Side-chain preferences of a nanobody against a Chara braunii A/B barrel protein

A lysine projecting from a loop was the most distinctive residue of the site, which also took in helices and strands. It belonged to the target, a stress-response A/B barrel domain-containing protein from Chara braunii. All structures described here were computed, and each outcome reflects a predicted assessment of the interface, not a measured affinity.

The target sequence was: MLRHVALLEMKDGTPDSAVAGILTELESLKRTLPAEVKLVNYTFGQDAGLVPSGNAHVAVVADFEDEDGYRAYQSNAEHQAIIKNFIIPHLRKLTTSQFIIKA

The starting nanobody sequence was: QVQLVETGGGLVQAGGSLRLSCAASGNGYYIVDAGWYRQAPGKQRELVAAITGVGDTDYADSVQGRFTISRDNAKNAVYLQMNSLTPEDTAVYFCNAELINIGRSGPPKDYWGQGTQVTVSS

The two are predicted to dock like this:
């Protein structure tokens, strides 16, 4: 199983409504991603505020059966539209990692 | 490889208009913040107009009211509409943009186009 983690750091002054909009769009995407994405788990959220500063503002964790599923996710048009219209305008930094989860 | 590609430069008579376009090439690259700069012979490069990811704009005093910067996120492009051109607007115009690649970690990185010549004749 392949786990993809994305951490979104938003620009200073990004309104709470922009972060809420991202999460709403990801909830919609979770329901509409096609079977070729081979999605096993898909969770995301706003930073809980447990650390005073330095955390990313949004975290996304997606598990795929294999690398082909990850590639299908990355090329998915609805996912790319969320990136273009909801994430990019507010994004200060993107940090990602992909790793294998062994049974 | 990613490139910023400028189009729309050329020769125009004073009082005329031109529209410059700047597009990011390369799969997975997106324009975050961008601007247009210009450089006339023997002068320093100067900012003409800037636009943020959310569409906030800023202009040099010398072009305020004549030039309009805009963006089309679906086309991954930024535009400069230049009206009421004068010979003093003659310069090489450069697109500058912060680009992010969604397949890589990191902050947006700064890129420059190769420039497009604008010549305004009297």
């Amino acid at each position: 199983m392949l786990r993809h983690v994305a951490l979104l750091e938003m620009k200073d002054g990004t309104p709470d409504s922009a972060v809420a909009g991202i999460l709403t769009e990801l909830e919609s995407l979770k329901r509409t991603l096609p079977a070729e994405v081979k999605l096993v788990n898909y969770t995301f959220g706003q930073d809980a505020g447990l650390v005073p500063s330095g955390n990313a503002h949004v975290a996304v964790v997606a598990d795929f059966e294999d690398e082909d599923g990850y590639r299908a996710y990355q090329s998915n048009a609805e996912h790319q539209a969320i990136i273009k219209n909801f994430i990019i305008p507010h994004l200060r930094k993107l940090t990602t990692s992909q790793f294998i989860i062994k049974a | 490889q990613v490139q910023l590609v400028e189009t729309g430069g050329g020769l125009v008579q004073a009082g005329g208009s031109l529209r410059l376009s700047c597009a990011a090439s390369g799969n997975g690259y997106y324009i975050v913040d961008a601007g247009w700069y210009r450089q006339a012979p023997g002068k320093q490069r100067e900012l003409v107009a800037a636009i943020t990811g959310v569409g906030d704009t800023d202009y040099a005093d010398s072009v305020q009211g004549r030039f309009t910067i805009s963006r089309d996120n679906a086309k991954n492009a930024v535009y400069l509409q230049m009206n009421s051109l004068t010979p003093e607007d003659t310069a090489v115009y450069f697109c500058n943009a912060e680009l992010i690649n969604i397949g890589r970690s990191g902050p947006p990185k700064d890129y420059w186009g190769q420039g497009t010549q604008v010549t305004v004749s009297s």

Numbering runs sequentially along each chain, not by an antibody scheme. In the starting model, Asp33 of the nanobody's CDR1 formed a salt bridge with that lysine, Lys11. Binder Tyr30 lay against target Lys84 and Ile88, and Val54 of CDR2 against target Pro89. In CDR3, Ile100, Ile102 and Pro107 met target Leu91, Ile83 and Lys93, respectively. Binder Ser105 rested on target Thr95, and it and Gly106 hydrogen-bonded to the backbone of target Thr96 and Leu94, respectively. Each design was compared with the template, meaning the best design up to that point.

Alanine in place of Gly53 in CDR2 was predicted to impair binding. The glycine had only grazed target Lys11 and Pro89, yet with alanine no reliable pose emerged. The position may have lacked room for a methyl group, or needed a backbone conformation that glycine adopts most easily.

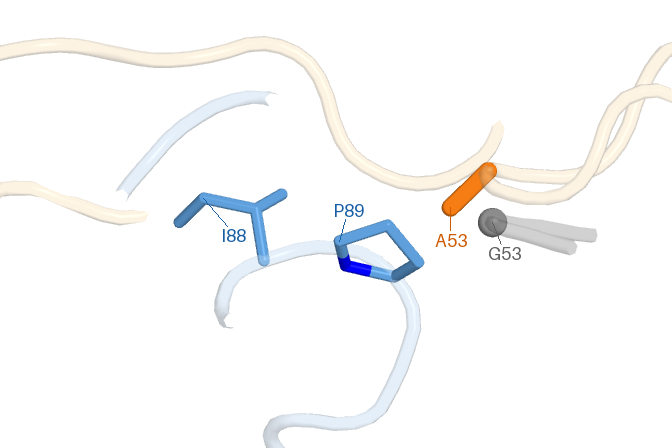
Alanine in place of binder Gly53 near target Ile88 and Pro89, with the old side chain in gray, the new in orange and target residues in blue. Each close-up shows one of several predicted models, with close polar atoms joined by dashes; a bond that most other predictions lack is treated as absent in the text.

Leucine in place of Asn101 in CDR3 was disfavored by the calculation. The asparagine had made only marginal contact with target Leu94, and the variant could not be placed with confidence. So faint a contact did not explain the result.

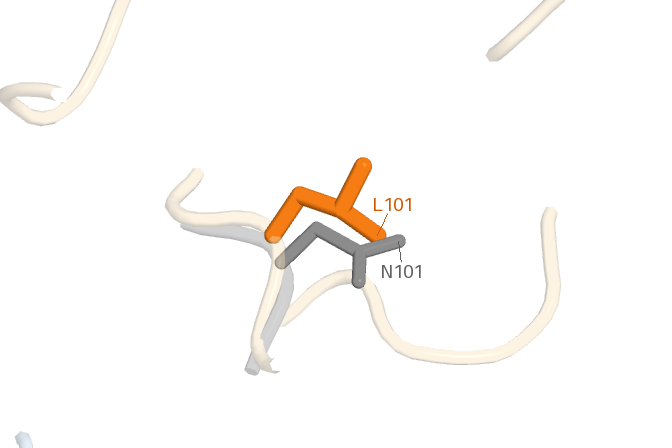
Leucine in place of binder Asn101, with no target residue close enough to draw.

Serine in place of Val32 in CDR1, with tryptophan in place of Gly103 in CDR3, was predicted to improve binding greatly. Where valine had brushed the target, serine hydrogen-bonded to Lys11. The glycine had held no steady contact, whereas the broad indole ring settled against target His4, Tyr73, Gln74, His79 and Ile83. Binder Ile100 also reached target Ile88, while Pro107 left target Lys93. Both the polar bond and the filled surface plausibly helped, and the pair entered the template.

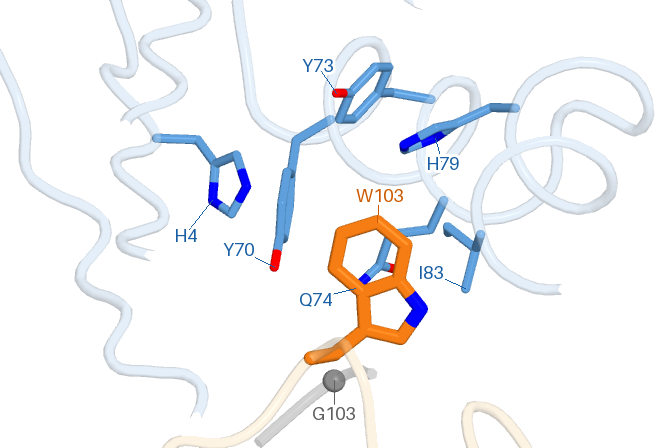
Tryptophan in place of binder Gly103, with target His4, Tyr70, Tyr73, Gln74, His79 and Ile83.

With isoleucine in place of both Gly53 and Pro108, the nanobody was much less likely to bind, by the model. The glycine had skimmed target Pro89, and the CDR3 proline target Leu91 and Arg92. No dependable pose remained. The result agreed with crowding at position 53, although either substitution could have been responsible.

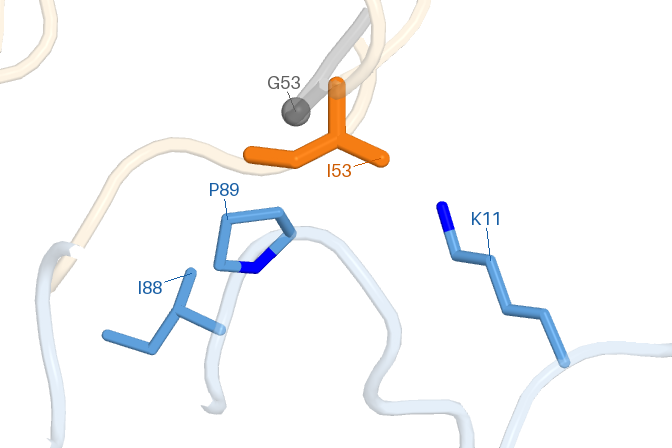
Isoleucine in place of binder Gly53, with target Lys11, Ile88 and Pro89.

Isoleucine in place of Tyr30 was predicted to destabilize the complex severely. The tyrosine had spanned Ile83, Lys84 and Ile88 on the target helix, and the shorter side chain no longer reached Ile83. A backbone hydrogen bond from binder Ala74 to target Lys84 also disappeared, as did the contact of Trp103 with target Tyr73. The ring's reach probably helped to seat the neighboring parts of the nanobody.

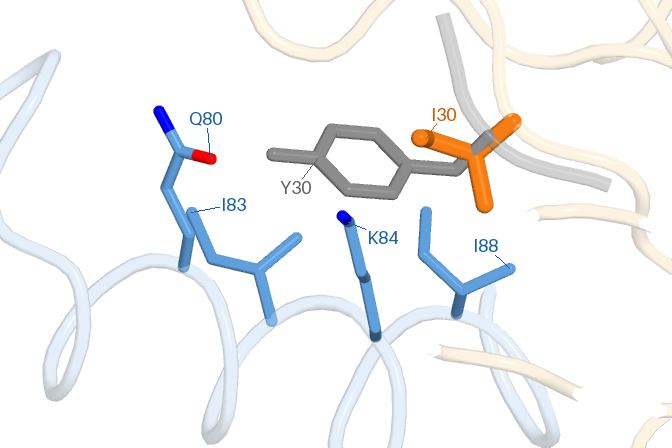
Isoleucine in place of binder Tyr30, with target Gln80, Ile83, Lys84 and Ile88.

Leucine in place of Gly53, with aspartate in place of Arg104 in CDR3, was strongly disfavored by the calculation. Both original residues had touched the target only lightly, the arginine at Leu94 and Thr96, and the new complex had no well-defined pose. Bulk at position 53 was again suspect, but could not be separated from the charge reversal.

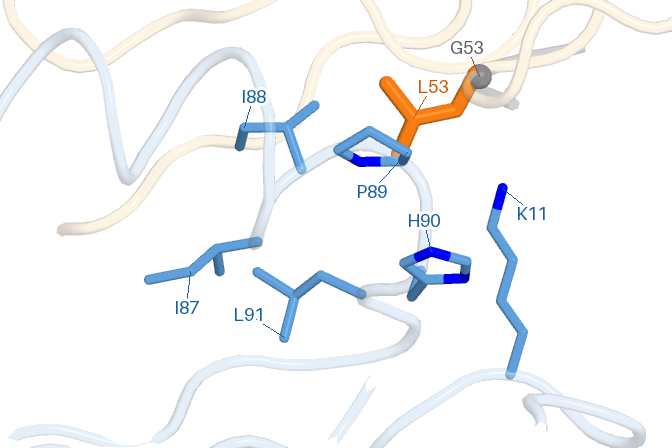
Leucine in place of binder Gly53, laid onto the earlier pose, with target Lys11 and Ile87 through Leu91.

Serine in place of Val54 and glycine in place of Ser105 were together predicted to be highly damaging. Position 54 traded nonpolar packing on target Pro89 for a backbone hydrogen bond to it, while position 105 lost its bond to target Thr96 and merely brushed Leu94. Binder Ile102 gained target Leu94, but Trp103 lost target Tyr73. The new contacts apparently did not repay the losses.

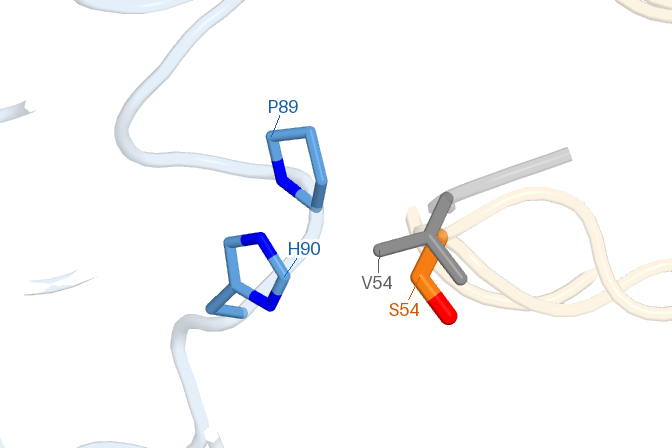
Serine in place of binder Val54, with target Pro89 and His90.

Tryptophan in place of Tyr30, with isoleucine in place of Ser105, was predicted to impair binding sharply. No trustworthy pose was found. Isoleucine lacked the hydroxyl that had probably bonded to the backbone of target Thr96, and tryptophan may have fitted the helix less well than tyrosine, but their effects were not resolved.

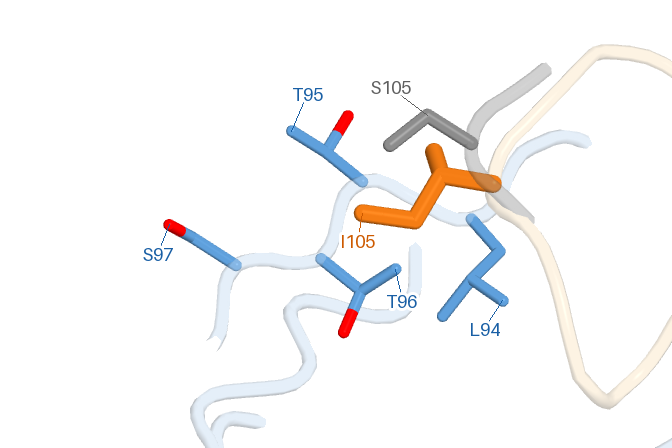
Isoleucine in place of binder Ser105, laid onto the earlier pose, with target Leu94, Thr95, Thr96 and Ser97.

Phenylalanine in place of Ile102 was predicted to be tolerated, with little change either way. The isoleucine had rested on target Ile83, and the ring additionally reached Leu8, Ile87, Leu91 and Leu94. This hydrophobic patch seemed to have room for an aromatic group, but wider contact brought no clear gain, and the template kept isoleucine.

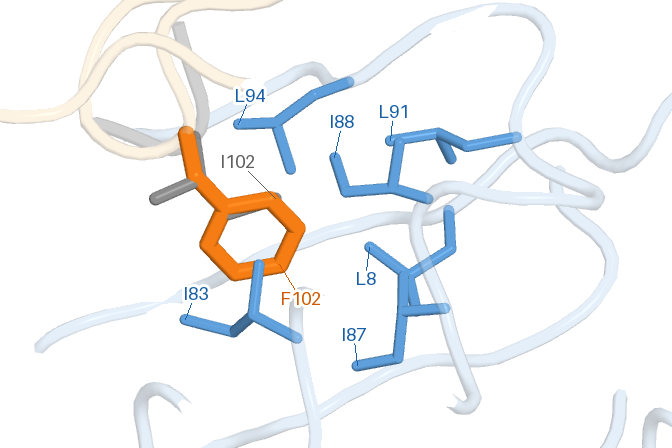
Phenylalanine in place of binder Ile102, with target Leu8, Ile83, Ile87, Ile88, Leu91 and Leu94.

Aspartate in place of Pro108 made binding far less likely, by the model. It lost the proline's faint contact with target Leu91 and only grazed Arg92, forming no salt bridge despite the opposite charge. Binder Ile102 did gain target Leu94. A carboxylate without a partner may have been costly to bring against the strand.

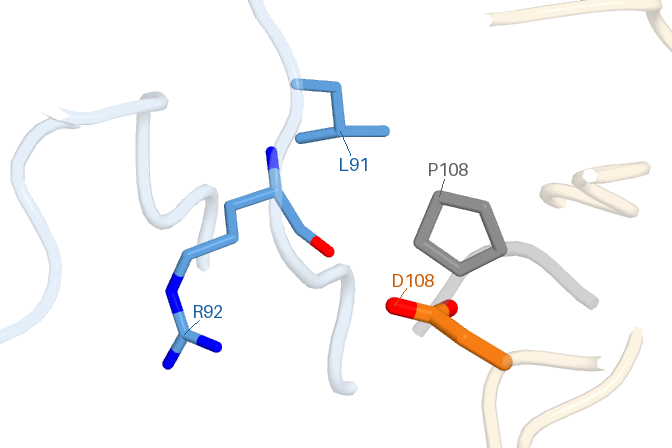
Aspartate in place of binder Pro108, with target Leu91 and Arg92.

Lysine in place of Thr57 in CDR2 was predicted to be neutral. Neither residue made lasting contact with the target, which probably explained the indifference, and the substitution was not retained.

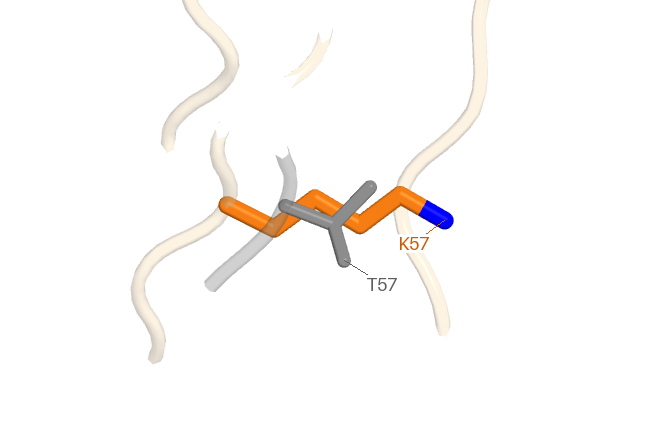
Lysine in place of binder Thr57, with no target residue close enough to draw.

Alanine in place of Pro108 was predicted to stabilize the complex. A glancing contact became a backbone-to-backbone hydrogen bond with target Arg92. Unlike proline, alanine has an amide hydrogen to donate, but so do isoleucine and aspartate, so its small, uncharged side chain probably mattered too. Binder Tyr30 gained a hydrogen bond to target Gln80, Ser32 one to the backbone of target Ile88, and framework Asn73 one to target Asn85. Binder Val54 and Ile100 slipped off target Pro89 and Ile88, respectively. This design became the template.

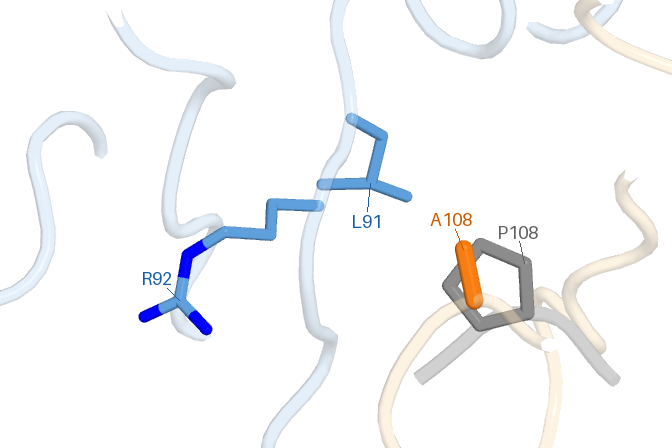
Alanine in place of binder Pro108, with target Leu91 and Arg92.

Methionine in place of Ile100, with tyrosine in place of Ile102, was predicted to be advantageous. The flexible methionine kept target Leu91 and Lys93 and added Ile88 and Arg92, while the tyrosine extended from target Ile83 to Ile87, Leu91 and Leu94. Binder Tyr30 now lay against target Gln80, and Val54 returned to target Pro89. Fuller coverage of the hydrophobic surface was a likely cause, though neither substitution could be credited alone. Both were carried forward.

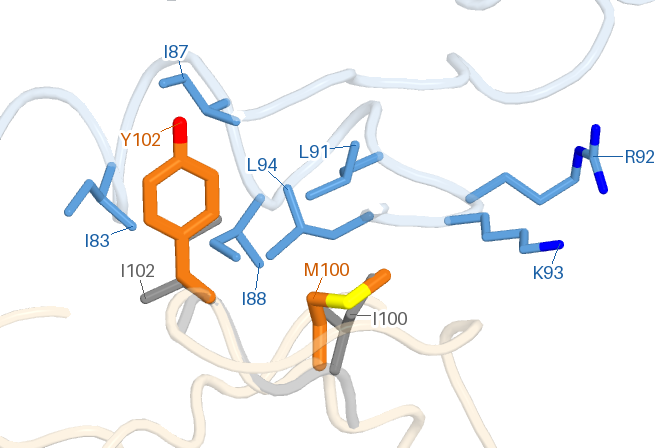
Methionine in place of binder Ile100 and tyrosine in place of Ile102, with target Ile83, Ile87, Ile88 and Leu91 through Leu94.

Phenylalanine in place of Trp103 was predicted to be damaging. The smaller ring kept target Gln74 and Ile83 but gave up His4, Tyr70, Tyr73 and His79, and binder Tyr30 stopped packing against target Gln80. Aromatic character alone seemed insufficient where the indole had bridged target strand and helix.

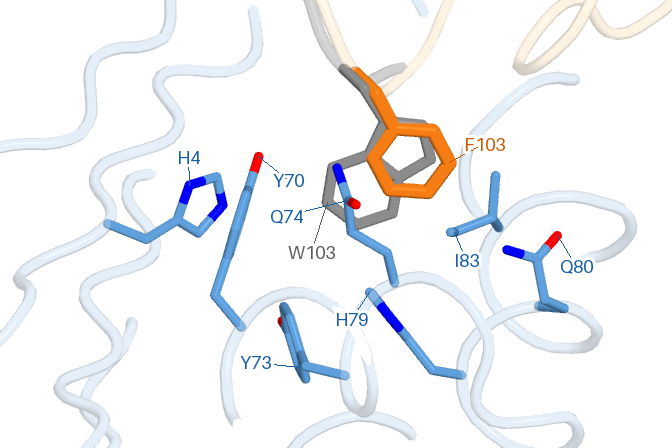
Phenylalanine in place of binder Trp103, with target His4, Tyr70, Tyr73, Gln74, His79, Gln80 and Ile83.

Aspartate in place of Tyr102, with lysine in place of Arg104, was heavily disfavored by the calculation. Of the tyrosine's partners, aspartate retained only target Ile83, while lysine stayed peripheral, as arginine had been. Binder Tyr30 lost target Gln80, and Val54 lost target Pro89. A short, charged group on the hydrophobic patch was the likelier cause, though it was not tested alone.

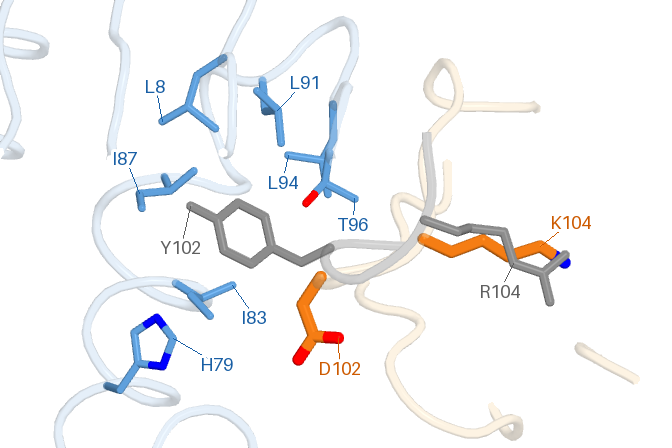
Aspartate in place of binder Tyr102 and lysine in place of Arg104, with target Leu8, His79, Ile83, Ile87, Leu91, Leu94 and Thr96.

Arginine in place of Tyr102 and histidine in place of Ser105 were predicted to destabilize the complex greatly. The model yielded no convincing pose. A charge among the target's aliphatic residues, a ring where serine had bonded to target Thr96, or both could have accounted for this.

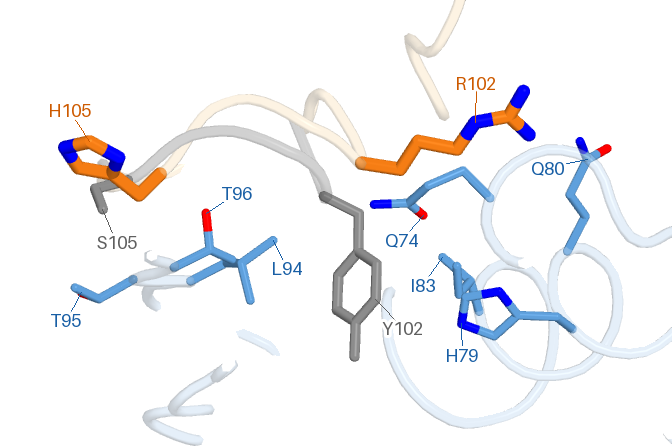
Arginine in place of binder Tyr102 and histidine in place of Ser105, with target Gln74, His79, Gln80, Ile83 and Leu94 through Thr96.

Tyrosine in place of Ile31 in CDR1, with leucine in place of Tyr102, left the nanobody much less likely to bind, by the model. Position 31 still only skimmed target Ile88. The leucine touched target Ile83, Ile88 and Leu91 but missed Ile87 and Leu94. Binder Ser32 lost its bond to target Ile88, while Asn73 gained packing and a backbone hydrogen bond with target Lys84. Either reduced coverage at position 102 or a disturbed CDR1 may have been at fault.

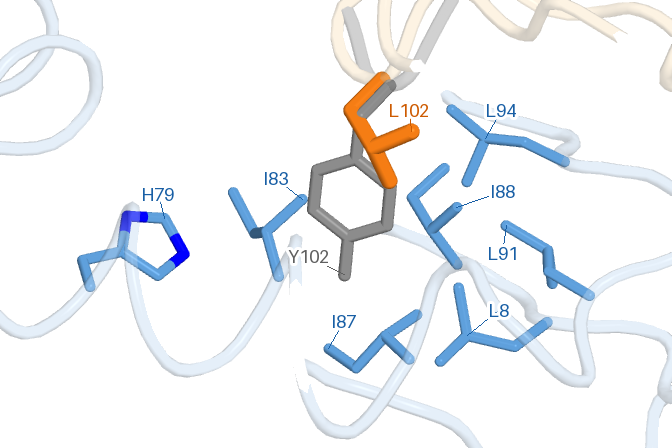
Leucine in place of binder Tyr102, with target Leu8, His79, Ile83, Ile87, Ile88, Leu91 and Leu94.

Leucine in place of Gly53, with aspartate in place of Ser105, was predicted to impair binding severely. The pose was again uncertain. The design combined bulk beside target Pro89 with a charge where serine had bonded to the backbone of target Thr96, and either could have disrupted the fit.

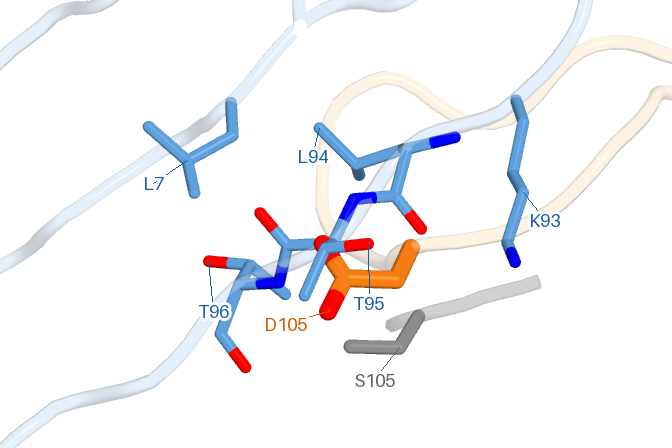
Aspartate in place of binder Ser105, laid onto the earlier pose, with target Leu7 and Lys93 through Thr96.

The best design overall carried Ser32, Met100, Tyr102, Trp103 and Ala108. It had a confidently modelled interface and was far more likely than the starting nanobody to bind, by the model.

Its sequence was: QVQLVETGGGLVQAGGSLRLSCAASGNGYYISDAGWYRQAPGKQRELVAAITGVGDTDYADSVQGRFTISRDNAKNAVYLQMNSLTPEDTAVYFCNAELMNYWRSGPAKDYWGQGTQVTVSS

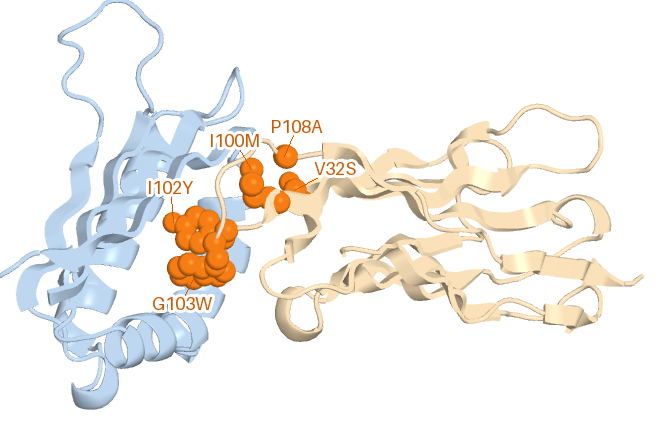
The final complex, with the target in pale blue, the binder in pale orange and the substituted side chains as orange spheres.

The predictions favored large side chains over the target's nonpolar surface. Binder Trp103 covered the region around target His4, Tyr73 and His79, and Tyr30 lay along the helix from Gln80 to Ile88, with smaller replacements disfavored at both. Binder Met100 and Tyr102, adopted together, covered the patch around target Leu91, while Val54 rested on target Pro89. Target Lys11 was met by polar partners: a hydrogen bond from Ser32 and salt bridges from Asp33 and Glu98.

Along the target strand from Arg92 to Thr96, the calculations favored small residues that bonded to the backbone, namely Ser105, Gly106 and Ala108. They argued against a side chain at binder position 53, leucine at 101 and aspartate at 108. Designs with a charge at 102 or without Ser105 also fared poorly, although each carried a second substitution, so those cautions were less certain.